The target is a nucleoside deaminase from Microbacterium.

Target sequence: MNDAELSALTISRARENVRNGGKPFACLIVKDGEIIVEAVNHVSQEGDPTAHAEIRAIRAAAEKGISDLTGFDMFVTAYPCPMCLGAVYYAQPDRLVYAVTREEEGEHYEDGNRLMSLATFYDEYAKPVEERALPSEQIPVDDSTSPFREWTAAHES

Starting binder sequence: NLLNEKLEKLKEKHPDKYEELKALKENDLVEFFDELDDFMDEYFDELKEIFEEYAKFDSISDLRAFFASDYDAFEAFLAIF

A model of the two together, with the target as the first chain:
Amino acid sequence: MNDAELSALTISRARENVRNGGKPFACLIVKDGEIIVEAVNHVSQEGDPTAHAEIRAIRAAAEKGISDLTGFDMFVTAYPCPMCLGAVYYAQPDRLVYAVTREEEGEHYEDGNRLMSLATFYDEYAKPVEERALPSEQIPVDDSTSPFREWTAAHES
Amino acid sequence: NLLNEKLEKLKEKHPDKYEELKALKENDLVEFFDELDDFMDEYFDELKEIFEEYAKFDSISDLRAFFASDYDAFEAFLAIF
Repeated sequence: MNDAELSALTISRARENVRNGGKPFACLIVKDGEIIVEAVNHVSQEGDPTAHAEIRAIRAAAEKGISDLTGFDMFVTAYPCPMCLGAVYYAQPDRLVYAVTREEEGEHYEDGNRLMSLATFYDEYAKPVEERALPSEQIPVDDSTSPFREWTAAHES
Repeated sequence: NLLNEKLEKLKEKHPDKYEELKALKENDLVEFFDELDDFMDEYFDELKEIFEEYAKFDSISDLRAFFASDYDAFEAFLAIF
């Protein structure tokens, strides 16, 4: 399948998910035009706020023994939220292809919570920790760096 | 070959659906994939018979899984439109 067909399929799968009571998002993991993984958003179906289409697709690829997406393309309904964009970076696909911009999505769809909205979540993440809507506190403890030092010691050549 | 002959007969049995899907593939890819799923559901028994040499299918979900695992079979099916 070519890029236009794959992109259109993400929209078709997102529409099907809406008919099934889910949120309007799909993700394909593709190699050389061949679909390897297909996933839709399951937040409503599973009651899991992290069950986004991109997260589910990356996990399904890992279940097939594909944890590094070098040589693969990711096709998504809409440009990812910050959570999913971070997950995509960890997975390292060759490219991310999206049908809908955040701005276009925001004209027709609202998804957010008391701490941030779809329209503002990247701006929220750019703030210093103390200025964010989420209250955050460091509580120092003795020897708090020991897990990181133990990891490094175990992996020194 | 035999697969292509069977697929051609499927197309000939459903000329109105064929013309509808062909036009959607050219003009509205999103709607094409939506209607393709309905076509597969409506004519599941015929598709099951056409692909019976490749796998057993008890449901539309099995047929979708088969097409996801055998790209050449999926491409042959798409090519009739």

Every structure and binding effect described here is computed, not measured.

The first step makes two swaps in the binder, Lys25 to Thr in helix 2 and Asp37 to Asn in helix 3. Lys25 grazes the target's Glu5, while Asp37 forms a salt bridge with target Arg13 but lies near the like-charged Glu16. The variant underperforms in silico. It has no reliable pose, so contacts cannot explain the result, and the starting design remains the parent sequence.

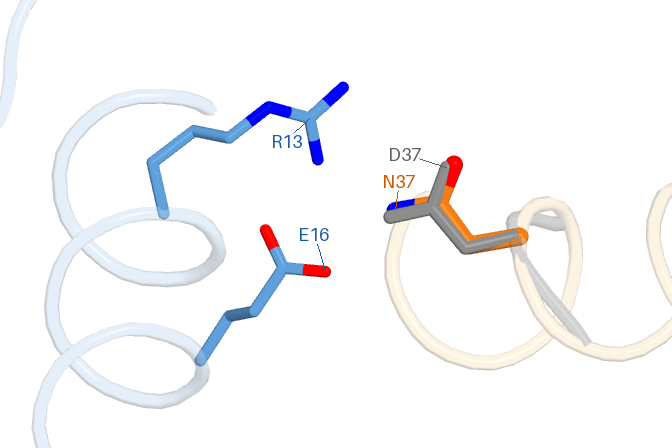
Asp37 to Asn, overlaid on the earlier pose, with the old side chain gray, the new one orange, and target Arg13 and Glu16 blue. In every panel, a dashed line is a polar contact in that particular model; only those that persist from model to model count as bonds in the text.

The next step changes Leu29 to Lys in helix 3, where the leucine rests against the target's Ala4, Glu5 and Ala8. This swap is computed to be strongly unfavorable. No dependable complex emerges, probably because a patch formed partly by alanine methyl groups accommodates a charge poorly.

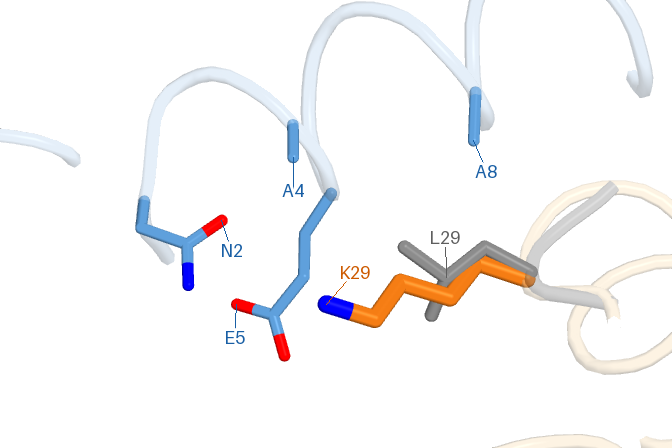
Leu29 to Lys, overlaid on the earlier pose beside target Ala4, Glu5 and Ala8.

Asp37 to Asn is now tried alone, removing the carboxylate that sits by target Arg13 and Glu16. The swap is predicted to strengthen binding and enters the parent sequence. Asn37 hydrogen-bonds to Glu16, and binder Arg64 gains packing against Arg13. Relieving the repulsion apparently outweighs losing the salt bridge. The comparison also implicates Thr25 in the first step's result.

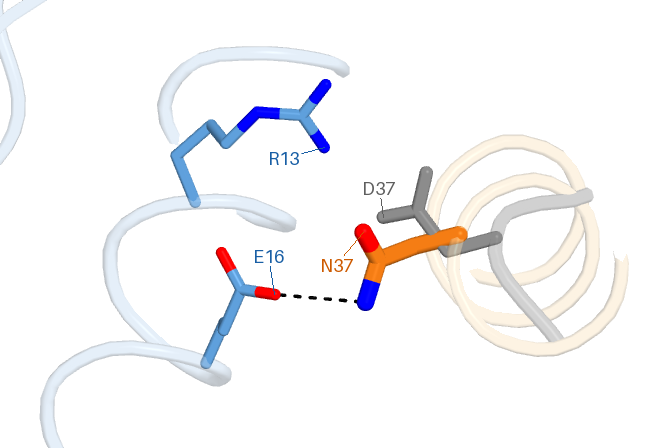
Asp37 to Asn, with target Arg13 and Glu16.

Further along helix 3, Met40 to Glu is paired with Asp41 to Lys. Neither original residue makes a lasting contact with the target. The pair outperforms the parent sequence in silico, and both swaps are kept. Lys41 forms a salt bridge with target Glu16, while Glu40 stays out of contact. Binder Asn37 shifts its hydrogen bonding from Glu16 to the target's Ser12 and Arg13, and binder Phe74 loosens from target Met1. The new charge pair is the likeliest benefit, although neither swap is tested alone.

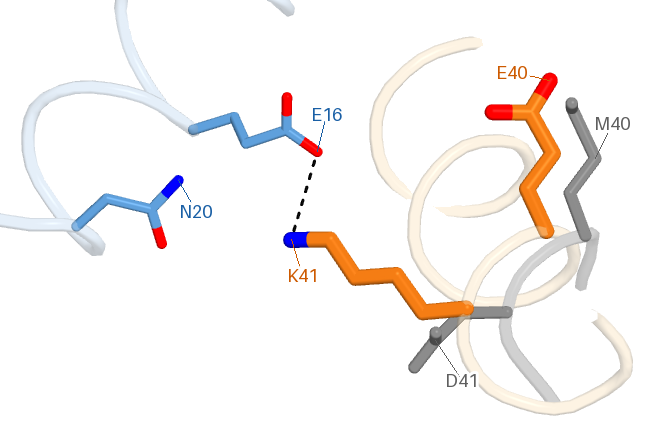
Asp41 to Lys and Met40 to Glu, with target Glu16 and Asn20.

The following step combines Glu31 to Ala with Arg64 to Ile. Glu31 pairs with target Arg15, while Arg64, in helix 4, pairs with target Glu16 and lies against Arg13 and Glu38. Binding is predicted to weaken greatly. Neither new side chain engages the target, and binder Asn37 turns from Ser12 and Arg13 back to Glu16. Losing the arginine's contacts is a likely cost, though this step cannot separate the swaps.

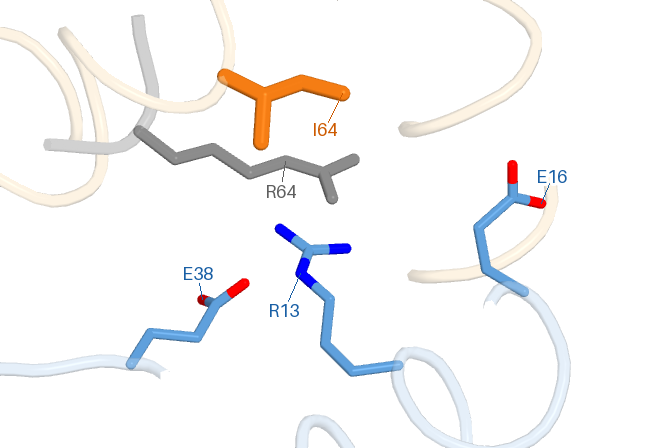
Arg64 to Ile, with target Arg13, Glu16 and Glu38.

Glu31 to Asp shortens the partner of target Arg15, and in the same step Asn37 to Asp replaces the amide bonded to target Ser12 and Arg13. The combination underperforms by a wide margin in silico. No pose can be trusted, but returning a negative charge to the vicinity of target Glu16 is a plausible cost.

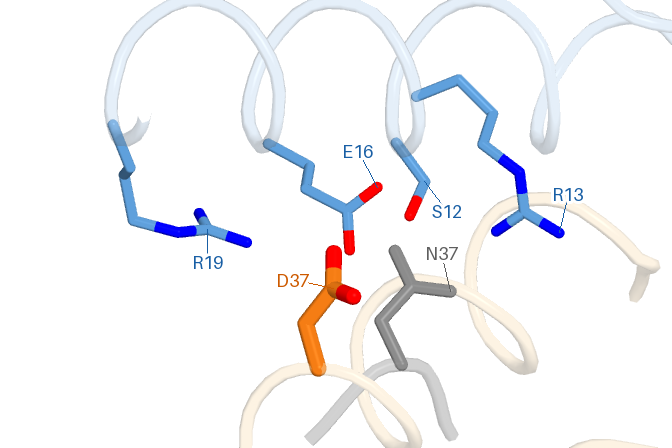
Asn37 to Asp, overlaid on the earlier pose near target Ser12, Arg13 and Glu16.

Next come Asp34 to Glu and, in helix 5, Phe74 to Val. Asp34 hydrogen-bonds to target Ser12 and forms a salt bridge with Arg15, whereas Phe74 only brushes target Met1 and Ile35. The result is computed to be unfavorable. Glu34 keeps Ser12 but moves its salt bridge to target Arg19, and Val74 makes no stable contact. Binder Val30 loses Arg15, and Asn37 again trades Ser12 and Arg13 for Glu16. The longer acid may disturb the seating of helix 3, though the valine's share is unknown.

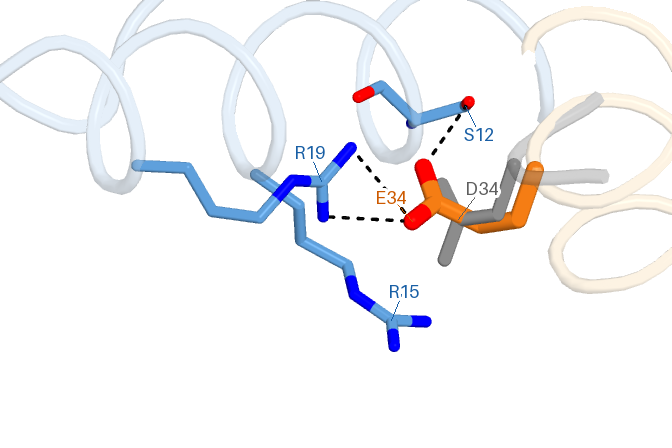
Asp34 to Glu, with target Ser12, Arg15 and Arg19.

Another step joins Leu36 to Glu with Asn37 to Asp. Leu36 has no regular target partner, while Asn37 bonds to target Ser12 and Arg13. These swaps are predicted to weaken binding sharply, and they leave the pose unresolved. Asp37 probably repels target Glu16 again, and a charge in place of Leu36 may also unsettle the binder's own fold.

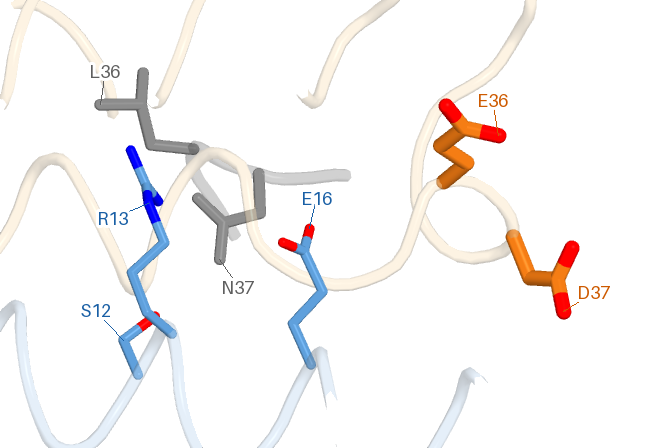
Asn37 to Asp and Leu36 to Glu, overlaid on the earlier pose with target Ser12, Arg13 and Glu16.

Leu29 to Ser and Asn37 to Ser together shrink the residue covering target Ala4, Glu5 and Ala8 and the one linking target Ser12 and Arg13. In silico, the variant underperforms severely. It finds no convincing placement. Serine is presumably too small and polar to cover the alanines, and it may be too short to stand in for the amide.

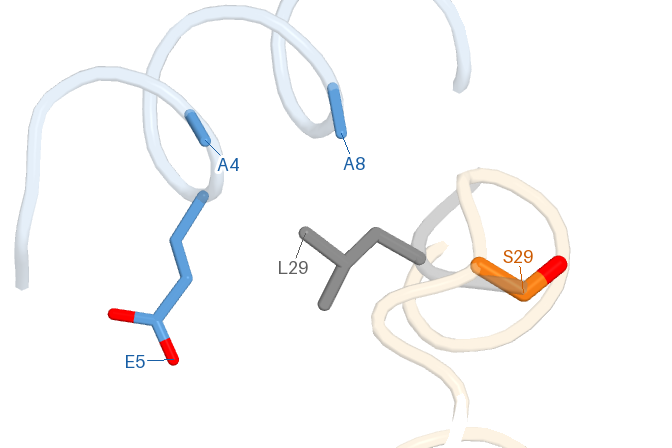
Leu29 to Ser, overlaid on the earlier pose beside target Ala4, Glu5 and Ala8.

Leu29 to Lys returns, now with Asp34 to Tyr, altering both the contact with the alanine patch and the partner of target Ser12 and Arg15. The pair is computed to be highly unfavorable. Lys29 touches only target Glu5. Tyr34 lies against target Arg15 and Arg19 and hydrogen-bonds to the latter, but the Ser12 bonds and the Arg15 salt bridge are gone. Even a new salt bridge from binder Asp38 to Arg19 seems unable to repay these losses.

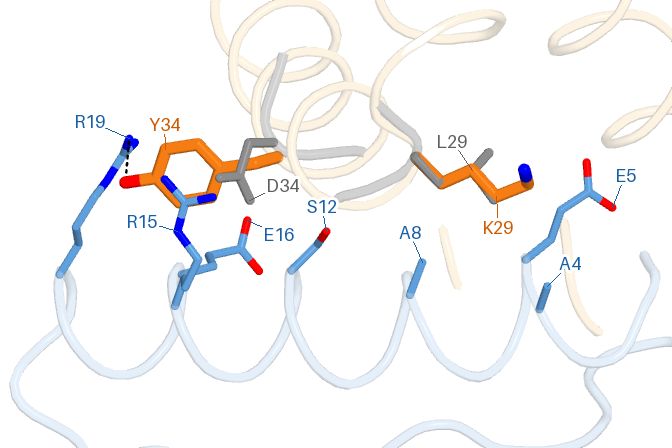
Asp34 to Tyr and Leu29 to Lys, with target Ala4, Glu5, Ala8, Ser12, Arg15 and Arg19.

The next swaps are Phe33 to Tyr and Arg64 to Lys. Phe33 nestles among the target's Met1, Glu5, Ala8 and Leu9, with a backbone hydrogen bond to Ser12, and Arg64 spans target Arg13, Glu16 and Glu38. Predicted binding weakens markedly, with no well-defined complex. The added hydroxyl may fit poorly in a largely nonpolar site, and lysine lacks arginine's broad, flat end, but the two effects cannot be separated.

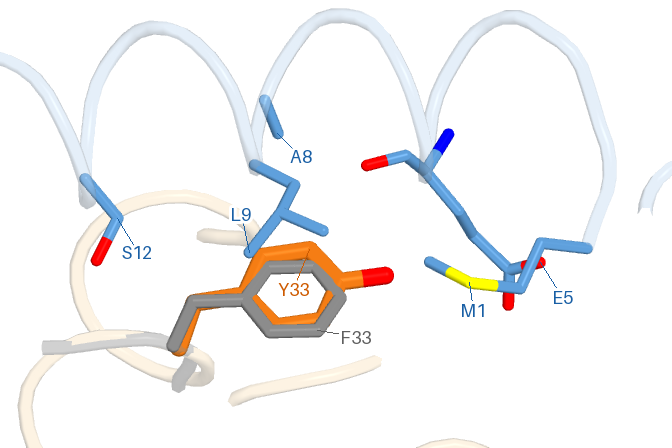
Phe33 to Tyr, with target Met1, Glu5, Ala8, Leu9 and Ser12.

Glu31 to Lys reverses the charge paired with target Arg15, and Ala79 to Ser accompanies it at a helix 5 position with no target partner. This variant outperforms the parent sequence in silico and takes its place. Neither new residue holds on to the target, and binder Val30 also loses its contact with Arg15. The contacts do not explain the gain, but they show that the salt bridge from position 31 is dispensable in the model.

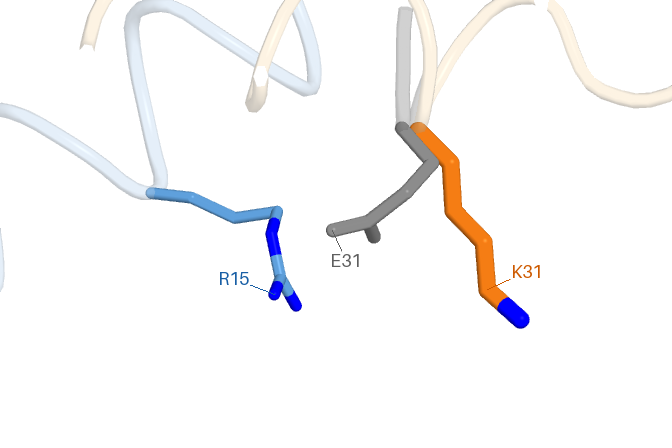
Glu31 to Lys, with target Arg15.

Leu29 to Ile is then combined with Tyr71 to Arg. Leu29 covers the target's alanine patch, while Tyr71, in helix 5, hydrogen-bonds to the backbone of target Met1 and Gly33 and rests against target Glu34. Binding is predicted to weaken substantially, and the pose is uncertain. Isoleucine branches closer to the backbone and may fit the patch less well, while a flexible arginine may be a poor substitute for the ring.

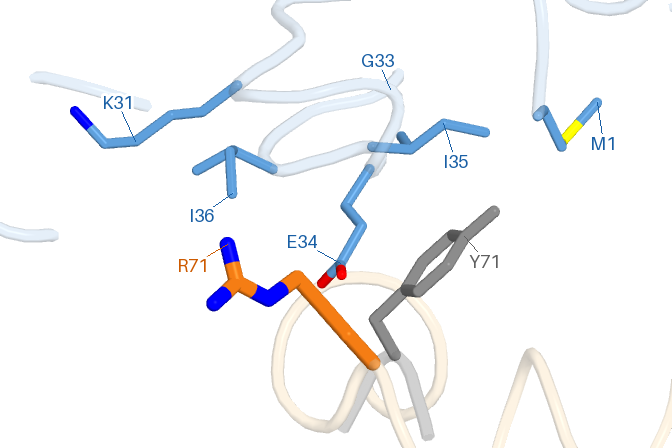
Tyr71 to Arg, with target Met1, Gly33 and Glu34.

Within helix 5, the following step makes Phe74 to Leu and Leu78 to Trp. Phe74 skims target Met1 and Ile35, and Leu78 leans on Met1. The change is computed to be unfavorable. Leu74 keeps the same light contacts, while Trp78 reaches target Glu5 as well as Met1. No lost contact accounts for the decline, and the wider reach brings no evident reward.

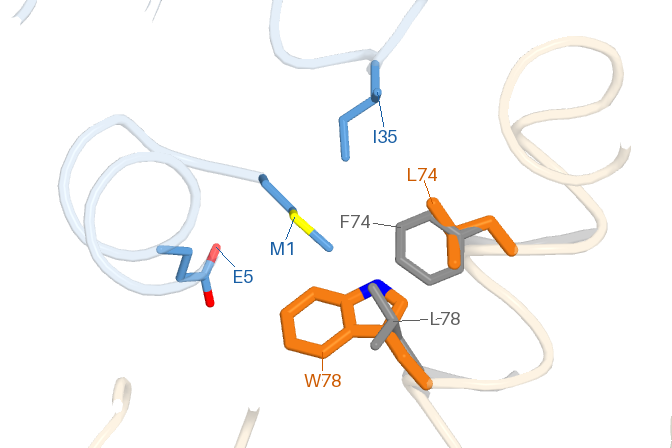
Leu78 to Trp and Phe74 to Leu, with target Met1, Glu5 and Ile35.

Two charge reversals follow, Lys9 to Glu in helix 1 and Lys41 to Asp. Lys9 has no lasting target contact, whereas Lys41 pairs with target Glu16 while lying near the like-charged Arg19. The variant greatly underperforms in silico. Neither acid engages the target, and binder Arg64 parts from target Arg13. The lost salt bridge is the likeliest cost, apparently not offset by new contacts from binder Asn37 to Glu16 and Tyr71 to Met1.

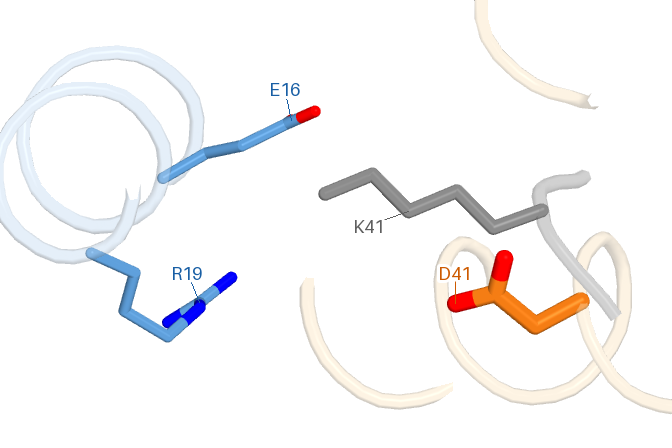
Lys41 to Asp, with target Glu16 and Arg19.

In helix 4, Arg64 to Glu comes with Ser69 to Tyr. Arg64 forms its salt bridge with target Glu16, and Ser69 just reaches target Lys64. The step is computed to be very unfavorable. Tyr69 settles against that lysine, but binder Glu64 now faces a like charge in Glu16, as does binder Asp72 in target Glu34. Binder Phe33 and Asn37 also lose their bonds to target Ser12. Repulsion probably outweighs the added packing.

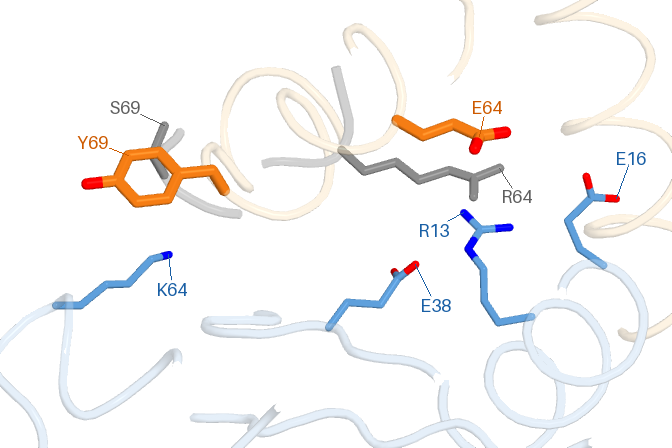
Arg64 to Glu and Ser69 to Tyr, with target Arg13, Glu16, Glu38 and Lys64.

Lys41 to Asp and Arg64 to Phe replace both salt-bridge partners of target Glu16 at once. Predicted binding weakens steeply, and no credible arrangement is found. A reasonable inference is that Glu16 needs positive charge nearby, which neither an acid nor an aromatic ring supplies.

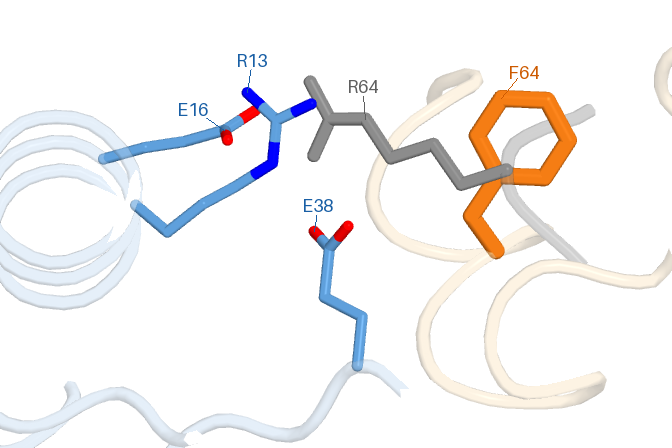
Arg64 to Phe, with target Arg13, Glu16 and Glu38.

Phe33 to Arg is paired with Ser69 to Ala, changing the ring set among target Met1, Glu5, Ala8 and Leu9 and the serine that grazes target Lys64. The pair underperforms heavily in silico, leaving no trustworthy pose. Since Ser69 makes so little contact, placing a charge in the mostly nonpolar site is the more probable cause.

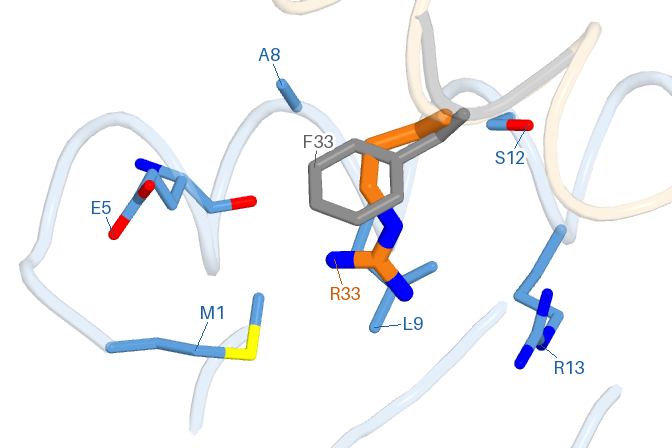
Phe33 to Arg, overlaid on the earlier pose with target Met1, Glu5, Ala8 and Leu9.

Arg64 to Ile is next tried with Tyr18 to Phe in helix 2. Tyr18 has no regular target partner, while Arg64 touches target Arg13, Glu16 and Glu38. The result is computed to be strongly unfavorable. Neither new residue holds a contact. Binder Phe33 gains packing against target Ser12, but Asn37 leaves Ser12 and Arg13 for Glu16, and binder Asp72 nears the like-charged target Glu34. Both Ile64 variants show these last two shifts, which points to the missing arginine as the cause.

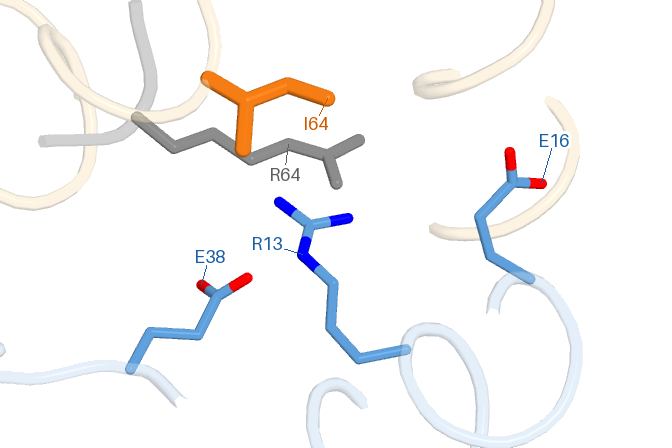
Arg64 to Ile, with target Arg13, Glu16 and Glu38.

The best design carries Glu31 to Lys, Asp37 to Asn, Met40 to Glu, Asp41 to Lys and Ala79 to Ser. It far outperforms the starting binder in silico, and its interface is predicted with confidence.

Final binder sequence: NLLNEKLEKLKEKHPDKYEELKALKENDLVKFFDELNDFEKEYFDELKEIFEEYAKFDSISDLRAFFASDYDAFEAFLSIF

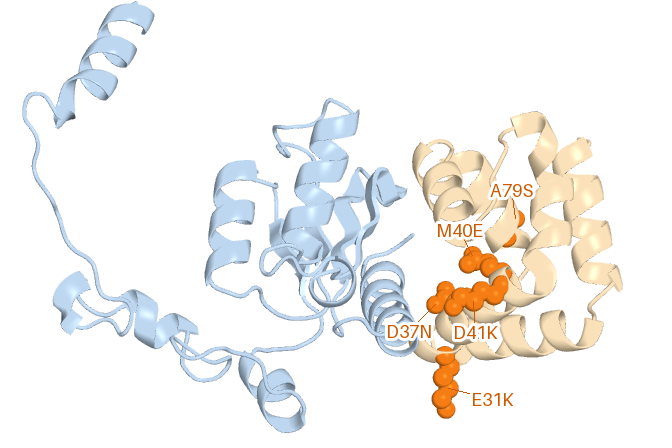
The whole final complex, with the target pale blue, the binder pale orange, and side chains that differ from the start as orange spheres.

The predictions favor a binder whose helix 3 lies along the target's N-terminal helix, with nonpolar contacts at one end and polar ones at the other. Binder Leu29, Val30 and Phe33 cover the surface around target Ala4, Ala8, Leu9 and Ile11. A short acid at binder position 34 meets target Ser12 and Arg15, a neutral amide at 37 links Ser12 and Arg13, and lysine at 41 and arginine at 64 both pair with target Glu16. Binder Tyr71 and Leu78 complete the interface around target Met1.

The predictions disfavor charged or polar replacements at binder positions 29 and 33, larger residues at 34, and acids at 37, 41 or 64, all near target Glu16. Even conservative swaps at 29, 33 and 64 call for caution, although these are tested only alongside other changes.